# Fitting a nanobody to a helical surface of a DUF3791 protein

A binder for this site has to deal with oily and charged groups at once. Methionine, alanine and aromatic side chains lie on the target's helices among glutamates and an arginine. Covering the nonpolar groups is generally favorable, but a charge shut away from water needs a polar partner in return.

The target is a DUF3791 domain-containing protein from Schaedlerella, possibly one domain of the full protein. The binder is a 116-residue nanobody (VHH). All structures here are computed, and each change in binding is a prediction that has not been measured.

Target sequence: MSKREQLMEYITQDVVAFLAEDRQLDFAEAMRIFYTSETYERILDEETGLYLEGAAYIYDILTTELDHGGLTQPEY

Starting nanobody: QVQLVESGGGLVQPRGSLRLSCAASGFISSFDFVSWYRQAPGKEREMVSTILIRTGRTNYSDSVKGRFTISRDNAKNTVYLHMNSLKPEDTAVYYCNAFKKGEDPWGQGTQVTVSS

Numbering runs sequentially along each chain and follows no antibody scheme. In the starting model, the binder's CDR1 lies against the target's A28, M31, R32 and Y35. CDR2 reaches M1, E9, Q13, F27 and M31, while CDR3 meets R32, T36 and E41. Each step makes one or two swaps in the baseline, the best design up to that point, and swapped positions always belong to the binder.

## 1. Positions 32 and 33

Swapping D to E at position 32 and F to S at position 33, both in CDR1, makes predicted binding much weaker. In the baseline, the binder's D32 rests against the target's Y35, and its F33 lies across the target's A28, M31, R32 and Y35. The variant cannot be placed reliably on the target. Losing a large ring from a mostly nonpolar patch is a plausible cause, though the two swaps are not separated here.

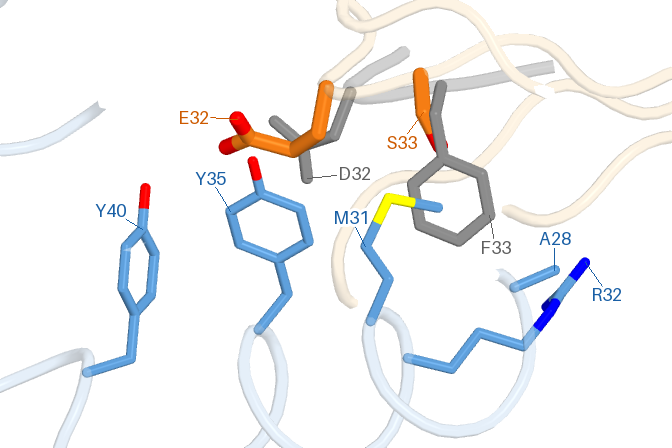
F to S at position 33 and D to E at position 32, with the old side chains gray, the new ones orange and the target's A28, M31, R32, Y35 and Y40 blue. Here and below, any dashes link polar atoms that lie close in one sampled model; a bond that most other predictions lack is treated as absent in the text.

## 2. Position 35

With S to A at position 35, in CDR1, the modelled interface improves. Both side chains only graze the target's A28, but the binder's Y37 gains a hydrogen bond to the target's R32. Removing a hydroxyl may suit the nonpolar neighbor or let nearby groups settle differently. The baseline now includes this alanine.

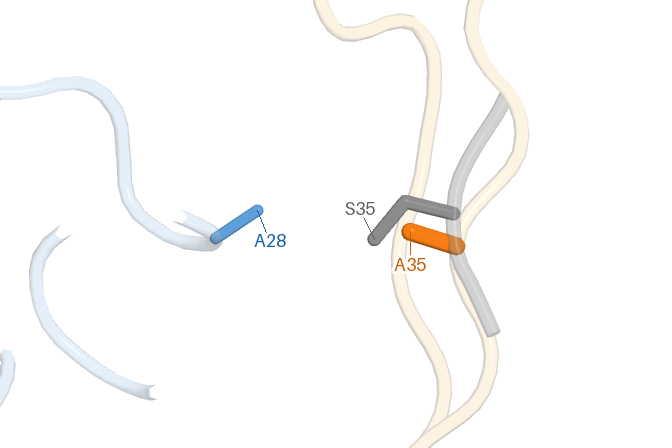
S to A at position 35, beside the target's A28.

## 3. Position 97

N to R at position 97, in CDR3, scores far below the baseline. The asparagine makes a hydrogen bond to the target's R32, and with arginine the model finds no dependable binding arrangement. The swap probably fails because it replaces a small hydrogen-bond partner with a long cation next to another cation.

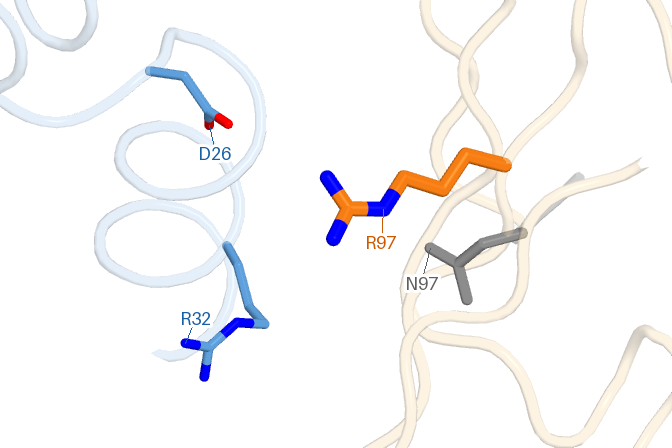
N to R at position 97, with the target's D26 and R32.

## 4. Position 33

When F to D at position 33 is made alone, predicted binding is much weaker. The phenylalanine's contacts with the target's M31, R32 and Y35 give way to an uncertain pose. Aspartate could in principle pair with that arginine, but it appears to be a poor substitute for a ring covering methionine and tyrosine.

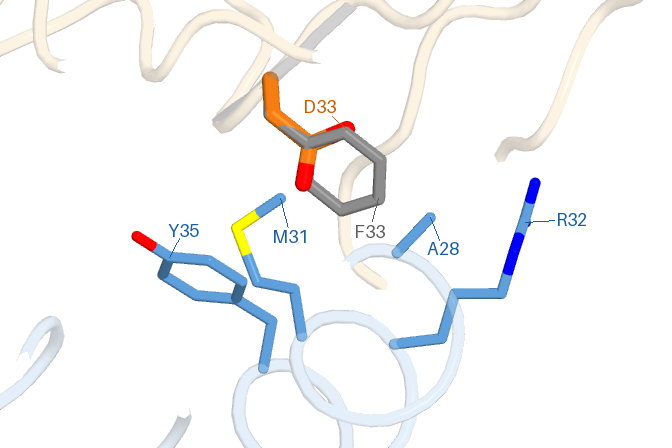
F to D at position 33, with the variant laid onto the earlier design's pose near the target's A28, M31, R32 and Y35.

## 5. Positions 32 and 57

D to Q at position 32 in CDR1, together with R to F at position 57 in CDR2, gives stronger predicted binding. Glutamine touches the target's Y35 as aspartate did, and phenylalanine takes over the arginine's contact with the target's Q13. The binder's R54 also gains a salt bridge to the target's E5.

Both swaps remove a charge from a position facing an uncharged residue, which may lower the cost of shedding water. Neither can be credited alone, and both enter the baseline.

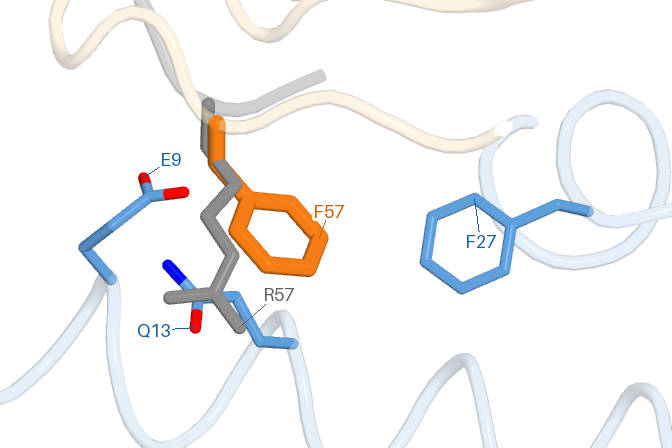
R to F at position 57, with the target's E9, Q13 and F27.

## 6. Positions 55 and 99

T to H at position 55 in CDR2 and F to W at position 99 in CDR3 leave predicted binding about level. Threonine touches the target's M1 and hydrogen-bonds to its E9, whereas histidine only leans on E9. Tryptophan keeps the phenylalanine's contacts with the target's R32 and T36 and extends to Y35.

Meanwhile, the binder's F33 loses touch with that tyrosine, and its D104 loses a salt bridge to the target's R32. Gains and losses may cancel, and the baseline is unchanged.

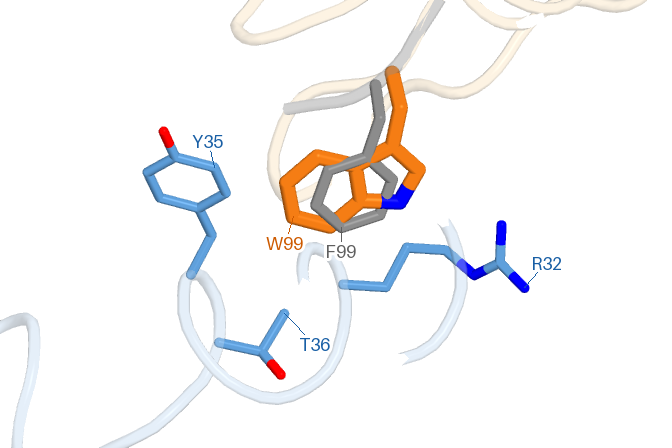
F to W at position 99, with the target's R32, Y35 and T36.

## 7. Position 55

T to N at position 55 scores about even with the baseline and is not adopted. Asparagine only brushes the target's M1, E9 and Q13, and the threonine's hydrogen bond to E9 is gone. That bond therefore seems to contribute little, perhaps because water can replace it.

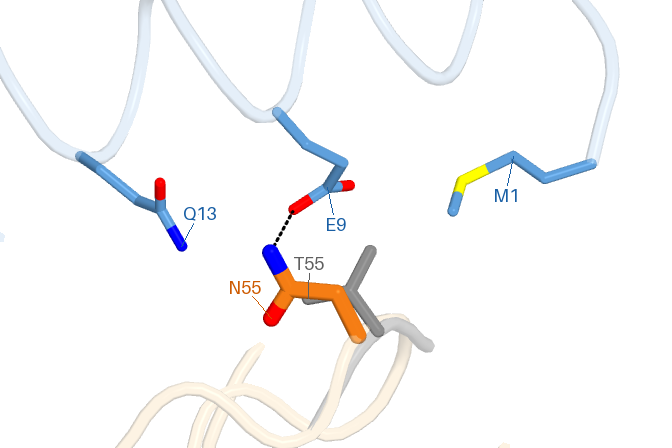
T to N at position 55, near the target's M1, E9 and Q13.

## 8. Position 33

The modelled interface deteriorates sharply with F to N at position 33. The ring's contacts with the target's A28, M31, R32 and Y35 are replaced by no trustworthy pose. Because asparagine is neutral, the result suggests that aspartate's charge was not the whole problem in step 4, and that the ring itself is missed.

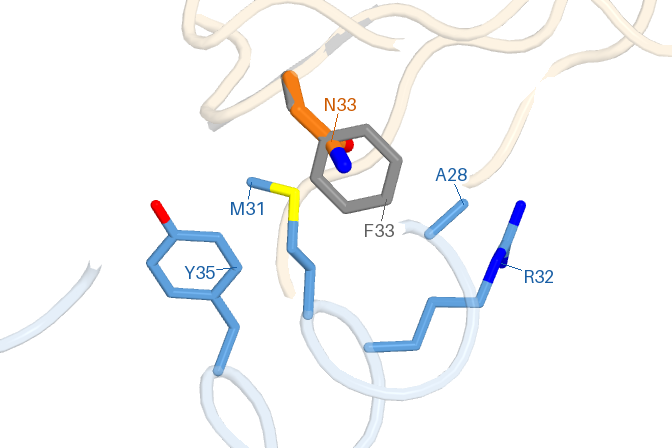
F to N at position 33, with the target's A28, M31, R32 and Y35.

## 9. Positions 33 and 50

Combining F to K at position 33 with T to I at position 50, in CDR2, puts the design far below the baseline. The binder's T50 normally sits against the target's A28 and M31, sharing them with F33. The variant's placement is too uncertain to read contacts from. Lysine removes the ring and would bring a positive charge toward the target's R32, which could be enough, so the isoleucine cannot be judged.

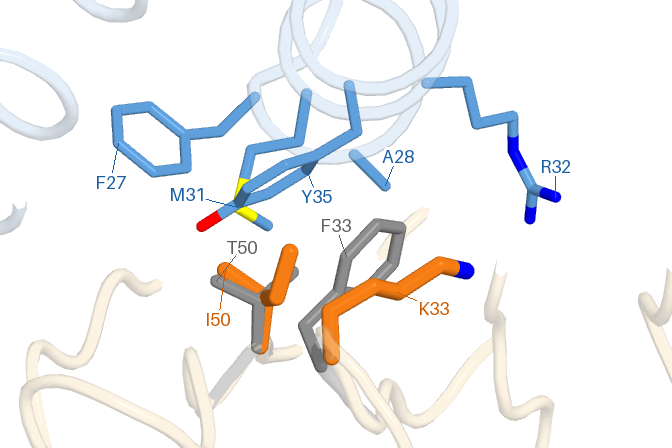
F to K at position 33 and T to I at position 50, with the variant laid onto the earlier design's pose by the target's F27, A28, M31, R32 and Y35.

## 10. Positions 33 and 35

Predicted binding is much weaker after F to Y at position 33 and A to L at position 35. Tyrosine still meets the target's M31 and Y35 but loses A28 and R32. Leucine, like alanine, makes only marginal contact with A28.

The binder's Y37 and N97 both lose their hydrogen bonds to the target's R32, and its L52 leaves the target's M31. A new contact between the binder's F99 and the target's Y35 does not compensate. Both swaps add bulk, so crowding may shift the interface, but either could be responsible.

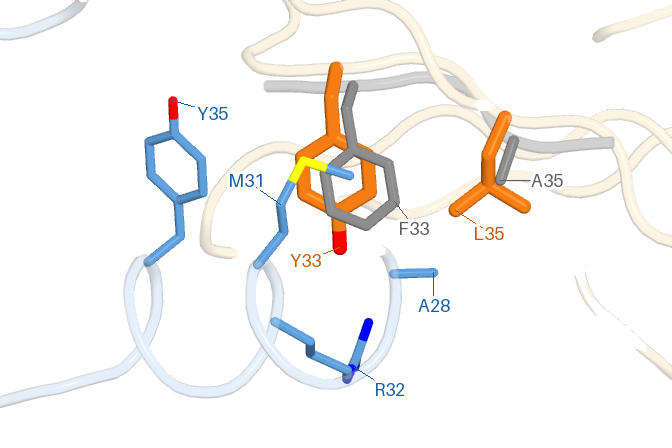
F to Y at position 33 and A to L at position 35, with the target's A28, M31, R32 and Y35.

## 11. Positions 32 and 55

Q to W at position 32 and T to D at position 55 make no clear difference to predicted binding. Tryptophan keeps the contact with the target's Y35 and adds Y40. Aspartate trades the hydrogen bond to the target's E9 for one to Q13, while sitting close to E9's like charge.

Elsewhere, the binder's R54 comes against the target's E9, and its Y37 loses the bond to the target's R32. Extra aromatic contact may offset some repulsion. Neither swap is kept.

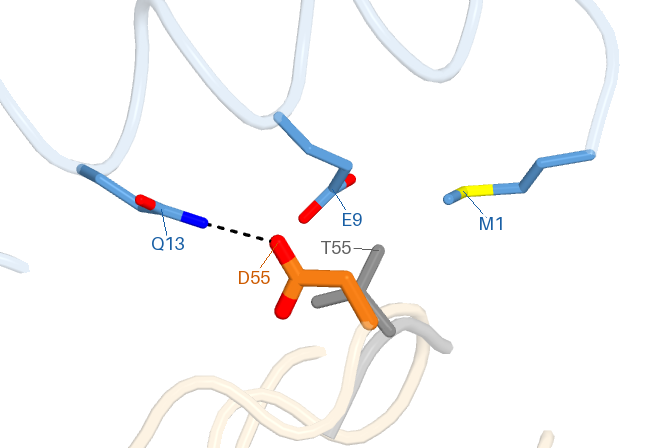
T to D at position 55, with the target's M1, E9 and Q13.

## 12. Positions 99 and 101

With F to Q at position 99 and K to H at position 101, both in CDR3, the modelled interface deteriorates badly. In the baseline, F99 covers the target's R32 and T36, while K101 touches T36 and forms a salt bridge with E41. No reliable complex emerges for the variant. Glutamine lacks the ring, and histidine is shorter than lysine and mostly uncharged, so either loss or both may explain the drop.

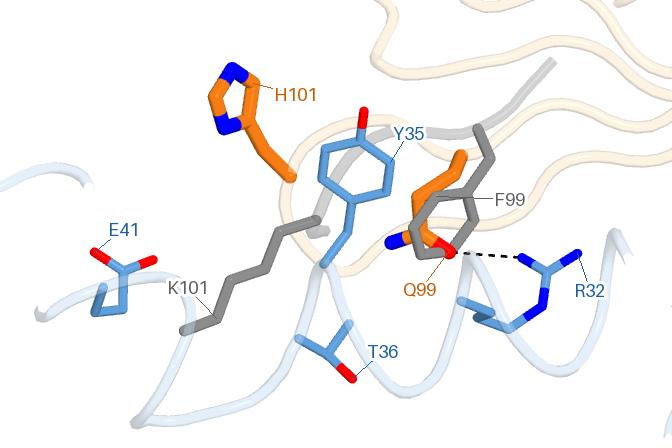
F to Q at position 99 and K to H at position 101, with the target's R32, Y35, T36 and E41.

## 13. Positions 54 and 55

R to Y at position 54 and T to R at position 55, both in CDR2, score roughly the same as the baseline. Position 54 gives up its salt bridge to the target's E5 for contacts with M1 and Q6. Arginine at 55 lies along the target's E9 and Y10 and hydrogen-bonds to Y10.

Both new residues, and the binder's I53, make backbone hydrogen bonds with the target's E9. The binder's L52 also reaches the target's T12, and its F57 reaches E9. These added contacts do not explain the flat result, and the baseline stands.

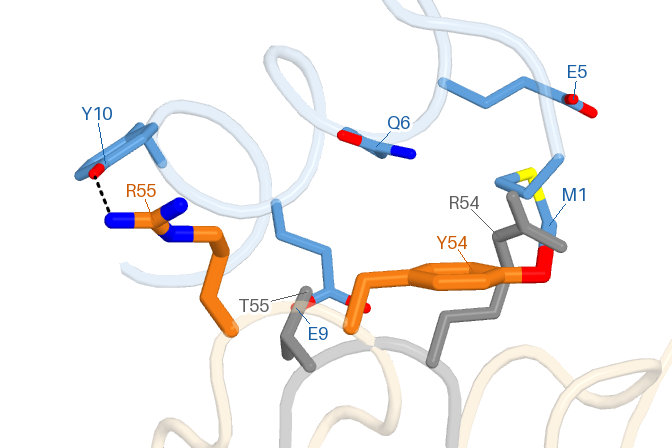
T to R at position 55 and R to Y at position 54, with the target's M1, E5, Q6, E9 and Y10.

## 14. Positions 55 and 59

T to S at position 55 and N to S at position 59, both in CDR2, lift the design above the baseline. Serine at 55 retains the hydrogen bond to the target's E9 but no longer touches M1. Serine at 59 rests against the target's F27, as asparagine did. Smaller side chains might let the loop sit more comfortably, although the contacts show no clear cause. The pair becomes part of the baseline.

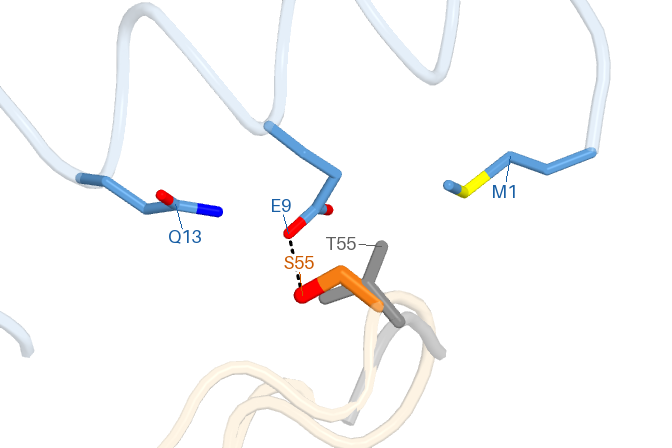
T to S at position 55, with the target's M1, E9 and Q13.

## 15. Position 55

S to E at position 55 gives weaker predicted binding. Glutamate touches the target's M1 and E9 but loses the serine's hydrogen bond to E9. Since asparagine dropped that bond without apparent cost, placing one acid beside another may matter more. Aspartate was tolerated in step 11, but it is shorter, found a partner in the target's Q13 and came with a second swap. Serine stays.

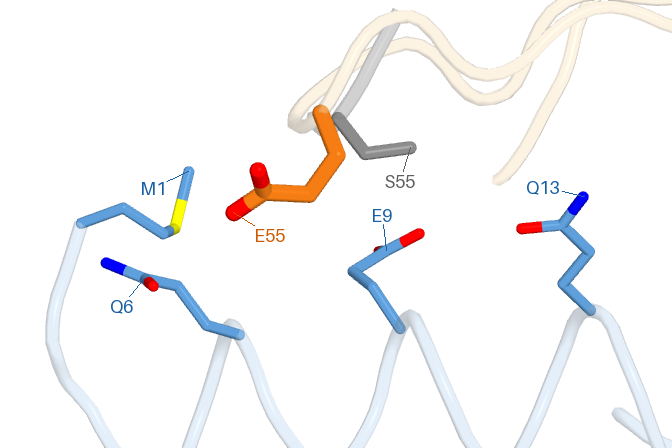
S to E at position 55, with the target's M1, Q6, E9 and Q13.

## 16. Position 33

F to L at position 33 leaves the design far below the baseline. Phenylalanine spans the target's A28, M31, R32 and Y35, whereas the leucine variant has no well-defined pose. Being hydrophobic is evidently not enough, and the patch probably needs the reach and flat face of the ring.

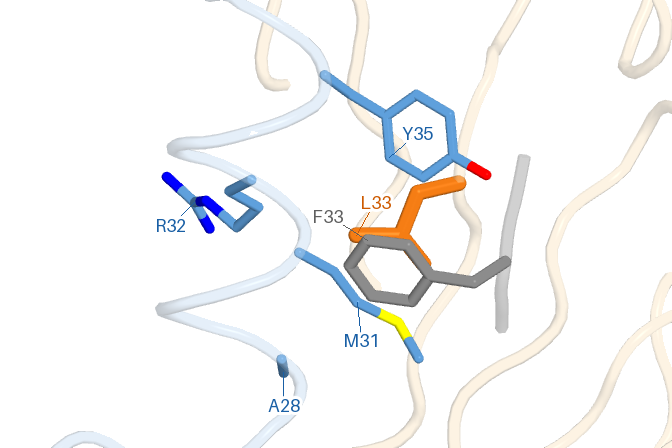
F to L at position 33, with the target's A28, M31, R32 and Y35.

## What the predictions favor on this target

The best design is the one from step 14. It has a confidently modelled interface and far stronger predicted binding than the start. Its swaps are D to Q at position 32, S to A at 35, T to S at 55, R to F at 57 and N to S at 59.

Final nanobody: QVQLVESGGGLVQPRGSLRLSCAASGFISSFQFVAWYRQAPGKEREMVSTILIRSGFTSYSDSVKGRFTISRDNAKNTVYLHMNSLKPEDTAVYYCNAFKKGEDPWGQGTQVTVSS

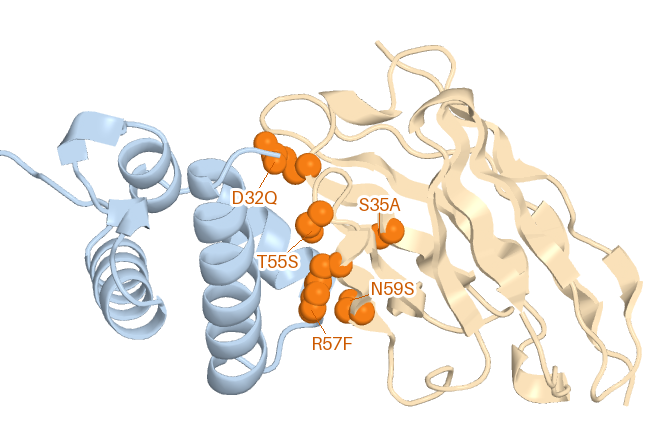
The whole final complex, with the target pale blue, the binder pale orange and the side chains that differ from the start as orange spheres.

The predictions most clearly favor phenylalanine at binder position 33, over the target's A28, M31, R32 and Y35. Aspartate, asparagine and leucine each cause a large drop alone, as do the pairs containing serine, lysine or tyrosine. Small alanine is favored at position 35. The binder's M47, T50 and L52 cover the neighboring surface from the target's D26 to M31, though their individual roles are untested.

In CDR3, the favored arrangement surrounds the target's R32 with a hydrogen-bond partner at binder position 97, an aromatic ring at 99 and an acid at 104. The binder's K101 pairs with the target's E41. Arginine at 97 is best avoided, as is giving up the ring at 99 and the lysine at 101 together.

The remaining positions look more tolerant, and the evidence for them comes mostly from paired swaps. The models favor uncharged binder residues: Q32 by the target's Y35, F57 by its Q13 and F27, and S59 by its F27. Position 55 accepts varied side chains, but the predictions favor keeping serine there and keeping glutamate away from the target's E9.